# A minibinder against a mycobacterial DinB-like protein

The target, a DinB-like domain-containing protein from Mycobacteriales: MPLFPAAHPTERETLLEWIDDALVNARSIVHGLTADQLRARPVPSSELTLGWLILHIGQVAEGWLGRAAAAPDPLETGRSLPEAFEWAETVNRVDPGATAEEILAEYDRRCAAGLAHLRAAELDAPVPVPTEMPWFPADLAPLNGRWCAHHVLTEINRHSGHADLLREALDGRTMYDLIAEDQGIDMSYIGAWFAAHPEVPAPEW

The starting binder, 83 residues long: DREDLLRRIAEARSIDELVEILLDILARRRATGEYDAELTRAIYERLGEVIEESGPDDKREAYRDFFQAVAEHDPHFAYYFLP

A model of the two together, with the target as the first chain:
Amino acid sequence: MPLFPAAHPTERETLLEWIDDALVNARSIVHGLTADQLRARPVPSSELTLGWLILHIGQVAEGWLGRAAAAPDPLETGRSLPEAFEWAETVNRVDPGATAEEILAEYDRRCAAGLAHLRAAELDAPVPVPTEMPWFPADLAPLNGRWCAHHVLTEINRHSGHADLLREALDGRTMYDLIAEDQGIDMSYIGAWFAAHPEVPAPEW
Amino acid sequence: DREDLLRRIAEARSIDELVEILLDILARRRATGEYDAELTRAIYERLGEVIEESGPDDKREAYRDFFQAVAEHDPHFAYYFLP
């Protein structure tokens, strides 16, 4: 298993590799789950579900990288402010009739759109305040494409941490095991490395 | 009661009334586990009408203040709106 994405000489390709890697790893956290498991609340004190988290991660990538690609123009959503409030409550809600396949297909569509947006974006281009987010602090404007990409990466990783714990609460499975299984990564090279370096104590896990 | 909530939405004339109604919708959602799309659409449509007809001149600030008032009393609400 590669622990890290490949190094690249450009900032854009570095951001692309880190964001793509994070999106793929987040997907692995929900690997093999049914639609009912994606809707479940395995932590009673939290309203979070794995279905909401995965869709939210994809939406953040699609939306913020779409803003970067549209810059310096605002992203045109076509929503009034009341419609934006309704949209915010619904965009990441798992449809009661959706299959796990449909939920993950929507995630994959959002991820592909986001990565395409980042490929097209100018990192230095000024990004205006989102018009449909009146709660967004206007004194931060103008943002830029770089800011959007770093925000996306931060959001993916924060919510992946939530997803890791929700997955453990649901069925006891953990991040590295799921990533190895879902991505078909052979973990034996780590064991082979320790076998070749007997002077280094092997980890106890 | 769903019918009572729809009636209260239609009759609401202030932002403060809509904050109270939305908090009741959120509590109902938590208690039943059920999301009611029509109820959600109705309250945000009514919010828009109230702000246009009788809200303050700074409409963006009115929407922000509505969001903050709800989130202060139900912090889980903010999860839907955090980017």

At the site, a target helix presents Phe85 beside the acidic Glu86 and Glu89. Loops contribute Glu47, Arg93, Pro134 and Trp135, and further helices bring Trp52, Trp64 and His151. All structures and outcomes here are model predictions, untested by experiment. Substitutions are always in the binder, and each design is compared with the current lead, initially the starting sequence.

## Around the target's Phe85 and Glu86

I'd call R60Y, F67H and F81Y a heavy loser for predicted binding. In the lead, the binder's Arg60 rests on target Pro134, while its Phe67 and Phe81 both meet target Phe85 and Trp135. The variant cannot be placed confidently, though this aromatic cluster may dislike added polarity.

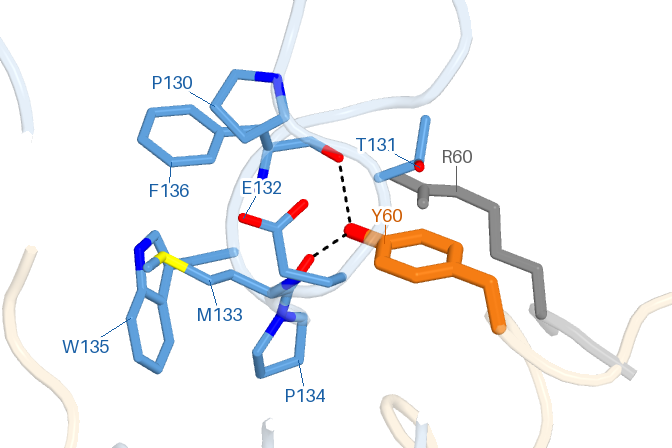
R60Y near target Pro134 and Trp135, with the old side chain gray, the new one orange and target residues blue. Throughout, dashed lines are the polar contacts of just the one model drawn; some don't hold up in repeat predictions, and the text doesn't count them.

Predicted binding deteriorates after Y63F and F67K in helix 4. Binder Phe63 keeps the tyrosine's partners, but Lys67 reaches target Phe85 without Trp135. I suspect a charged chain is a poor substitute for the ring.

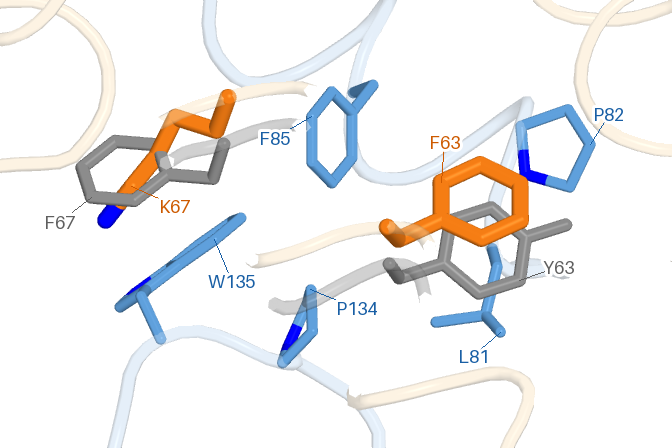
Y63F and F67K with target Leu81, Pro82, Phe85, Pro134 and Trp135.

For the Y35F, R41Y, R60M variant, computed affinity falls. The binder's Phe35 adds contact with target Glu89 and its Met60 stays on target Pro134, but its Tyr41 gives up the salt bridge to target Glu86. The extra packing brings no net benefit.

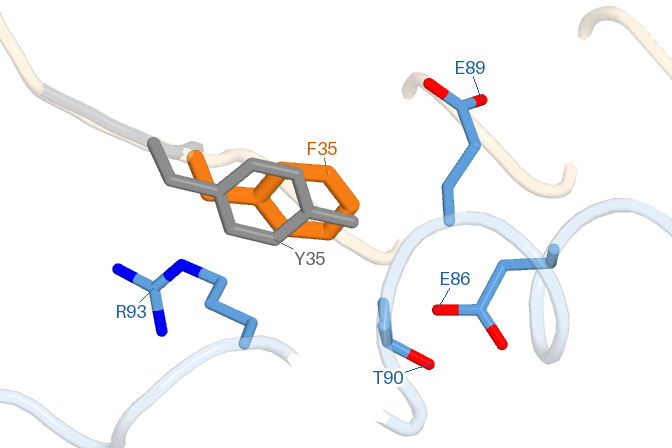
Y35F beside target Glu89, Thr90 and Arg93.

## The binder's tail and the target's histidines

I'd call R64E with P83L neutral for predicted binding. Binder Glu64 loses the hydrogen bond to the target's Pro134 backbone, along with its Trp135 contact. The terminal Leu83 trades a backbone bond to target His151 for one to Trp64 and settles against Trp87, Ala88 and Trp135, so losses and gains may cancel.

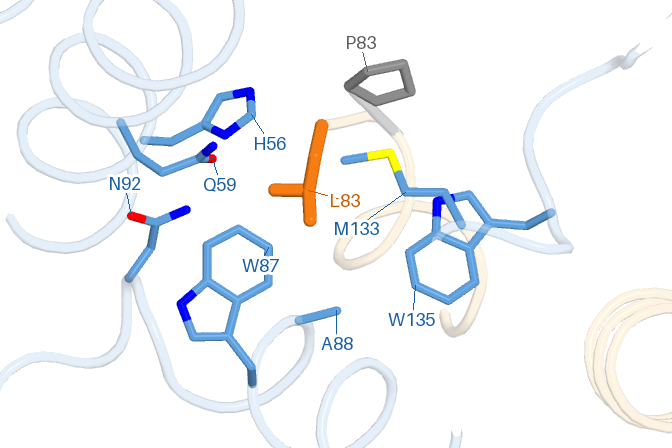
P83L near target Trp87, Ala88 and Trp135.

Modelled binding weakens after R29Q, R41N and P83W. The two neutral amides forfeit salt bridges to target Glu89 and Glu86, while the bulky binder Trp83 lies against target His56 without the His151 bond. Any of these could contribute.

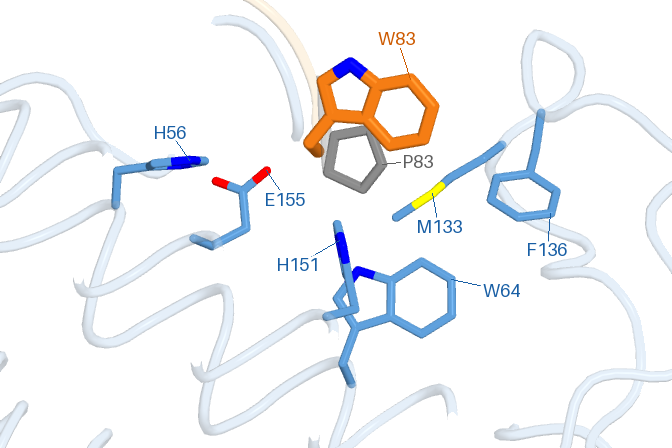
P83W with target His56, Trp64 and His151.

For the Y80K, P83G variant, predicted affinity rises, and it becomes the current lead. Binder Lys80, in helix 5, replaces tyrosine packing on target Glu89 and a hydrogen bond to Arg93 with a salt bridge to Glu89. The binder's Gly83 bonds through its backbone to both target Trp64 and His151, plausibly helped by glycine's flexibility.

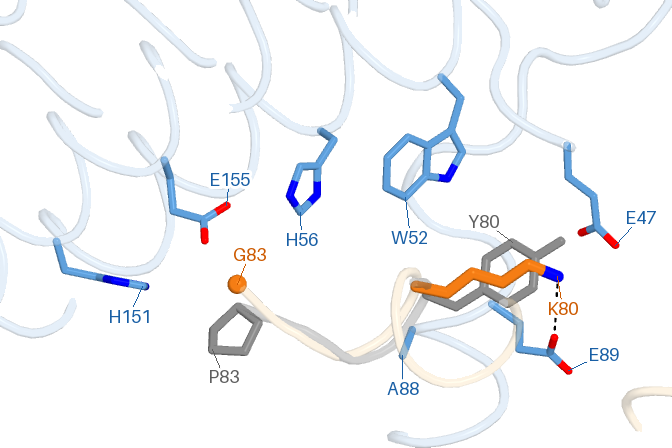
P83G and Y80K near target Trp52, Glu89 and His151.

## The target's Glu47 and Arg93 loops

I'd call K59P, Y63F and H76Q a predicted winner, and all three are carried forward. Binder position 59 makes no lasting contact before or after, and Phe63 covers the same hydrophobic patch as tyrosine. The binder's Gln76 adds a hydrogen bond to the target's Glu47 backbone, an appealing explanation that is not tested alone.

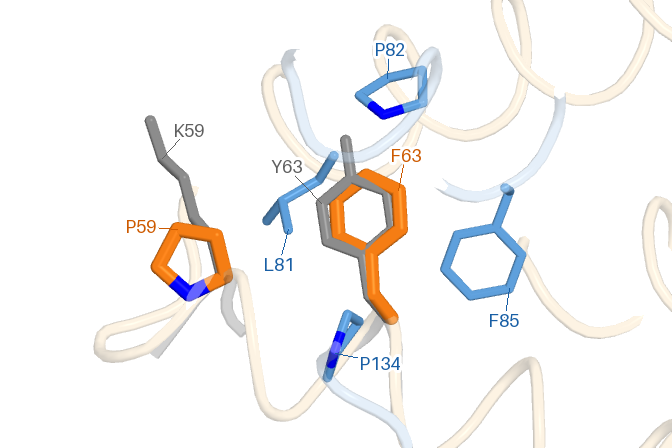
Y63F and K59P, with target Leu81, Pro82, Phe85 and Pro134.

Computed binding deteriorates sharply after R29K and R30P. These helix 2 arginines paired with target Glu89 and Glu47, respectively. Now binder Lys29 turns to Glu47, Pro30 disengages, and Gln76 loses its backbone bond. Proline may also distort the helix.

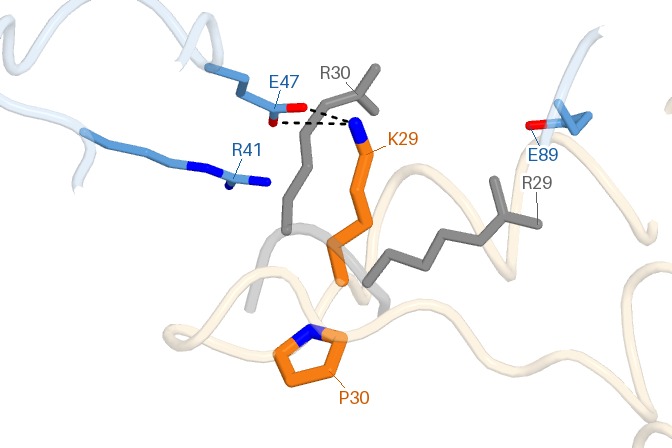
R29K and R30P with target Arg41, Glu47 and Glu89.

For the R41F, Q76R, Y79L, L82F variant, expected affinity stays level. Binder Phe41 loses the salt bridge to target Glu86 but packs against it and Thr90, while binder Arg76 swaps its backbone bond for a salt bridge to target Glu47, perhaps compensating. Binder positions 79 and 82 at most graze the target, before or after.

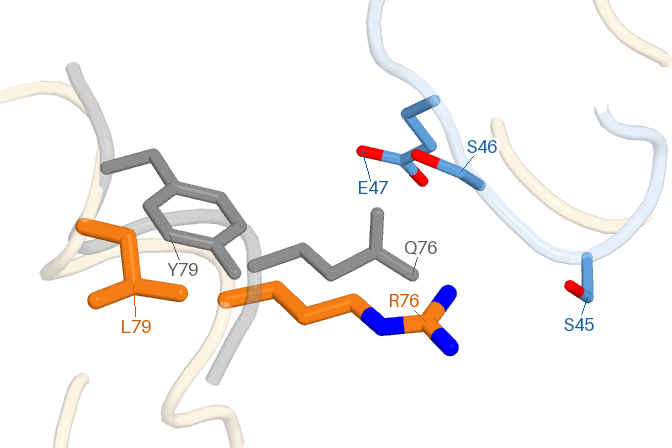
Q76R and Y79L, with target Ser45, Ser46 and Glu47.

I'd call E34D, Y35V, A37L and A71V a winner for modelled binding, and this becomes the current lead. Previously idle, binder position 34 now forms a salt bridge to target Arg93 and touches Pro96, and position 37 packs against target Thr90 and Arg93. Binder Val35 leaves Thr90 but gains a backbone hydrogen bond to Arg93, while Val71 stays out of contact. The loop and the start of helix 3 seem to grip the arginine together.

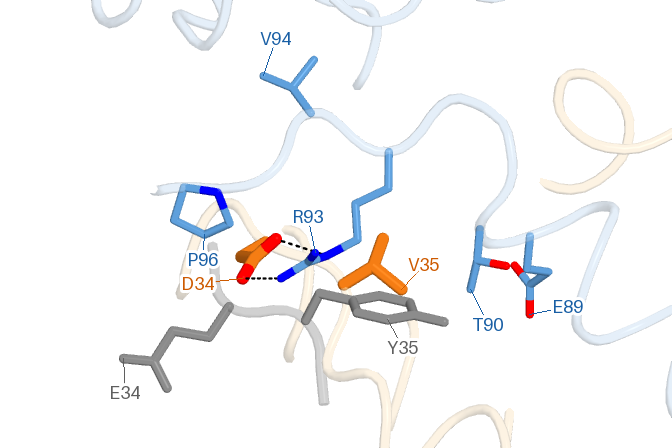
Y35V and E34D near target Thr90, Arg93 and Pro96.

## The central aromatic contacts

Predicted binding drops steeply after R60L, F67I and F81V. Binder Leu60 loses target Thr131, Ile67 loses target Trp135, and Val81 retains only target Glu89. The tail's backbone bonds also vanish, suggesting that these branched side chains cannot seat the binder as the rings do.

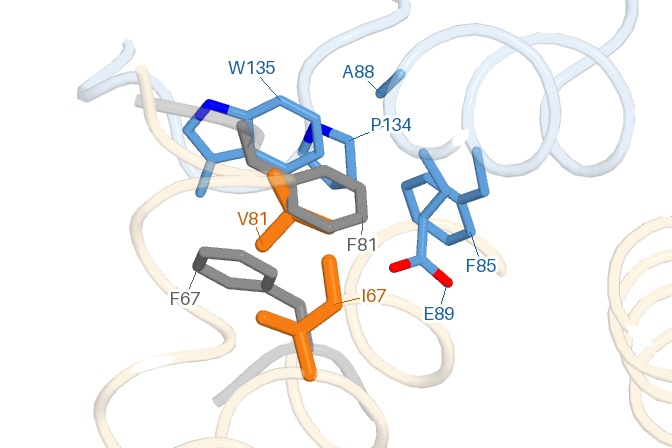
F81V and F67I with target Phe85, Glu89 and Trp135.

For the R30F, V35L, Y44M, F67Y variant, modelled affinity falls a long way. Binder Leu35 and Tyr67 keep their predecessors' contacts. However, binder Phe30 cannot form the salt bridge to target Glu47, and Met44, in helix 3, loses target Pro82 and the hydrogen bond to Glu89. Binder Asp34 also releases target Arg93.

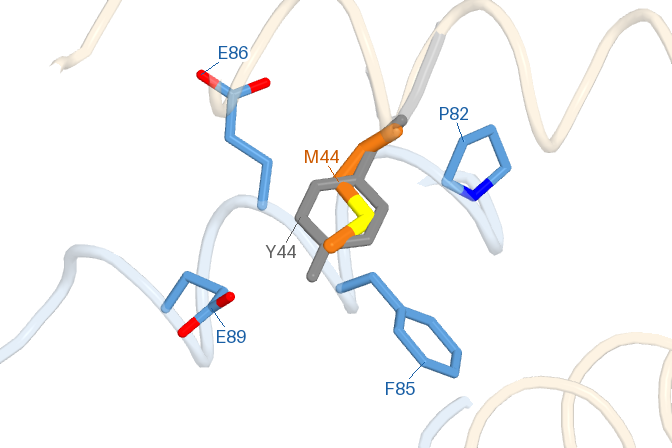
Y44M against target Pro82, Phe85, Glu86 and Glu89.

I'd call R29N with Y44V a severe loser for predicted binding. Binder Asn29 gives up the arginine's salt bridge to target Glu89, and Val44, though still on target Pro82, Phe85 and Glu86, cannot replace the tyrosine's hydrogen bond. Both changes abandon the same carboxylate, which probably matters.

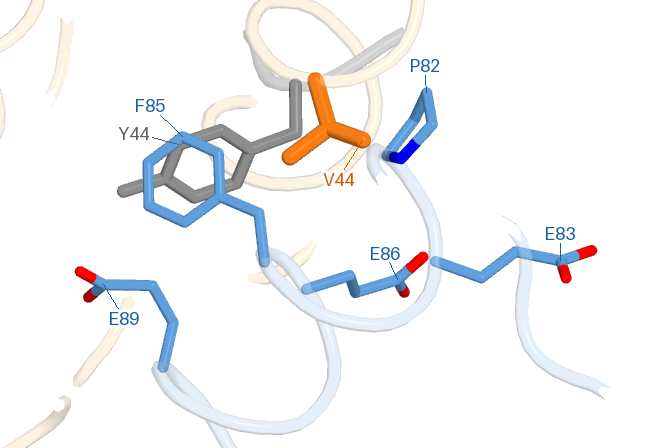
Y44V with target Pro82, Phe85, Glu86 and Glu89.

Computed binding remains comparable after F63Y, Q76R, Y79D and K80N. Binder Tyr63 packs as phenylalanine did, and Arg76 keeps the bond to the target's Ser45 backbone but not Glu47's. Binder Asp79 sheds most of the tyrosine's packing on target Leu48, Trp52 and His159, perhaps offset by new hydrogen bonds from binder Asn80 to target Trp52 and Glu89.

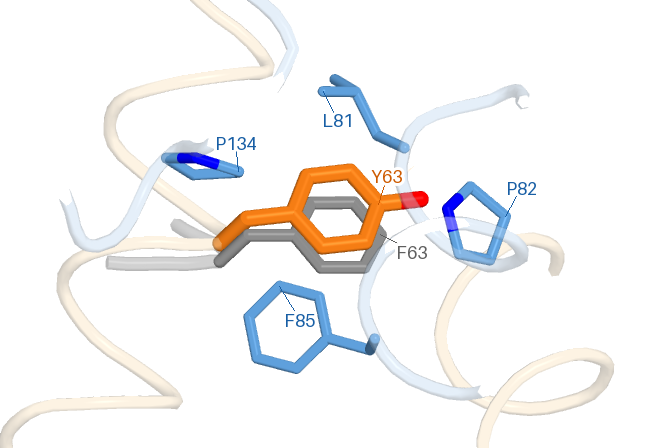
F63Y beside target Leu81, Pro82, Phe85 and Pro134.

For the Y44F, F66L, Y79G variant, predicted affinity falls drastically, and no reliable pose emerges. Binder Phe66 only grazed target Phe85. Likelier causes are removing the hydroxyl that bonds to target Glu89 and putting a flexible glycine into helix 5.

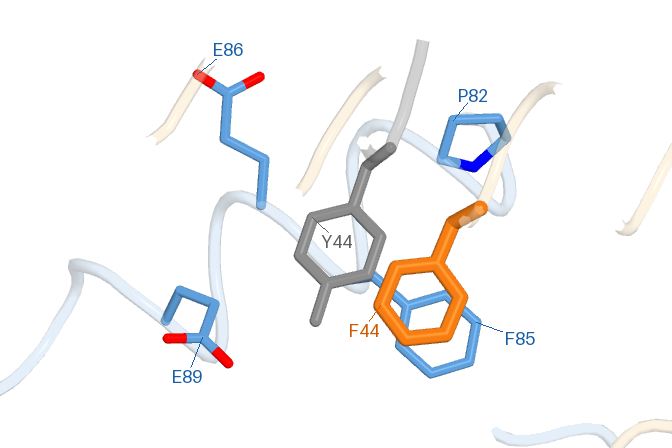
Y44F near target Phe85, Glu86 and Glu89.

## The rim and tail of the interface

I'd call L37R, F66V, F67V and G83S a loser for computed binding. Binder Arg37 brings positive charge beside target Arg93, where leucine packed, and is presumably repelled. Binder Val66 drifts out of contact, Val67 keeps both aromatic partners, and Ser83 exchanges the bond to target His151 for one to His56.

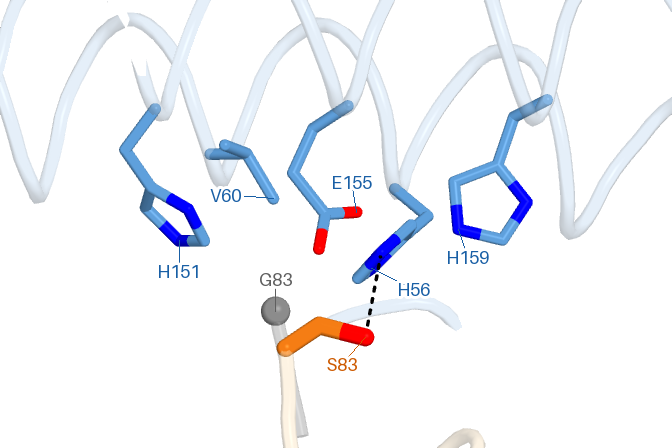
G83S near target His56, His151 and Glu155.

Expected binding deteriorates greatly after L26I, R29E, K80R and G83I. Binder position 26 remains marginal, but Glu29 pairs with target Arg93 instead of Glu89, and the binder's loop loses its Arg93 bonds. Binder Arg80 bridges target Glu47 and Glu89 yet sits near Arg93's like charge, while Ile83 loses target His151. The new salt bridges seem to come at the expense of the old arrangement.

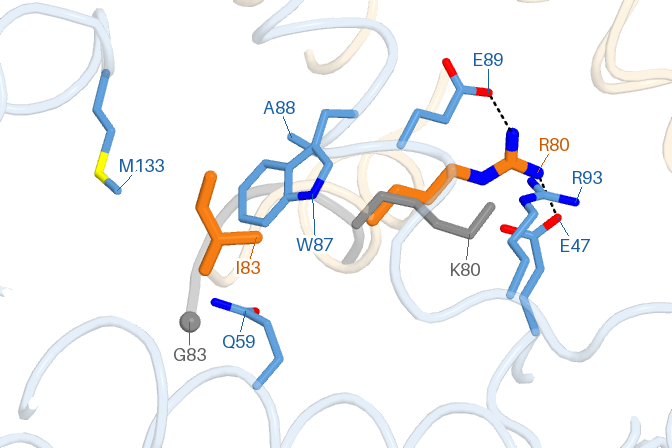
G83I and K80R with target Glu47, Trp87, Glu89 and Arg93, the old binder overlaid on the new pose.

For the R41L, G48A, F63M, Y79V variant, modelled affinity falls sharply. Binder Leu41 loses the salt bridge to target Glu86, and Val79 keeps only target Trp52. Binder Ala48 closes on target Pro82 as Met63 leaves it. The loop's bonds to target Arg93 go too, for reasons these local contacts do not explain.

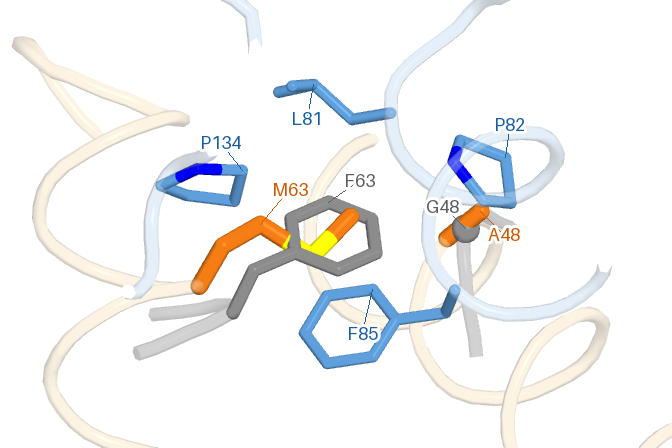
F63M and G48A with target Leu81, Pro82, Phe85 and Pro134.

## What this target wants

The best design carries E34D, Y35V, A37L, K59P, Y63F, A71V, H76Q, Y80K and P83G. Its predicted binding is far better than the start's, with a confidently modelled interface.

Its sequence: DREDLLRRIAEARSIDELVEILLDILARRRATGDVDLELTRAIYERLGEVIEESGPDDPREAFRDFFQAVVEHDPQFAYKFLG

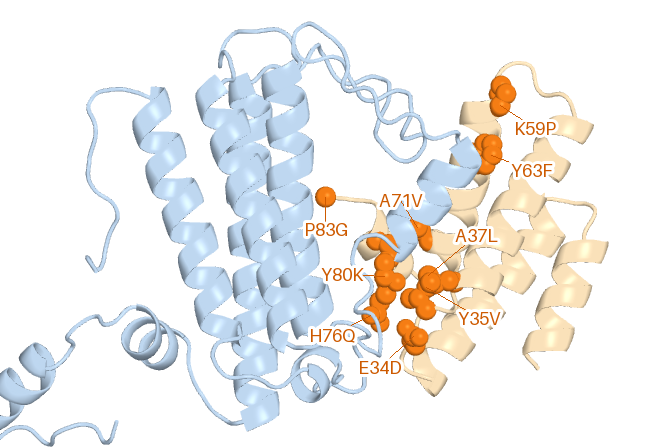
The final complex, with the target pale blue, the binder pale orange and substituted side chains as orange spheres.

Substitutions came in groups, so individual preferences are inferences. The predictions favor an aromatic center: binder Phe67 and Phe81 against target Phe85 and Trp135, with phenylalanine or tyrosine at binder position 63. They also favor binder Tyr44 and Arg29 holding target Glu89, and binder Arg30 paired with target Glu47. Every design replacing any of these, apart from the ring swap at 63, fares worse.

At the rim, the models prefer binder Asp34, Val35 and Leu37 around target Arg93, and a terminal glycine bonding to target Trp64 and His151. Binder positions 76, 79 and 80 allow more latitude, with glutamine or arginine, tyrosine or aspartate, and lysine or asparagine appearing in comparable designs. Binder Arg41 suits target Glu86, though one design dispenses with it at no net cost.

The predictions argue against shrinking or adding polarity to the central phenylalanines, stripping Glu89 of its partners, crowding Arg93 with positive charge, and putting proline or glycine at binder helix positions 30 and 79, respectively.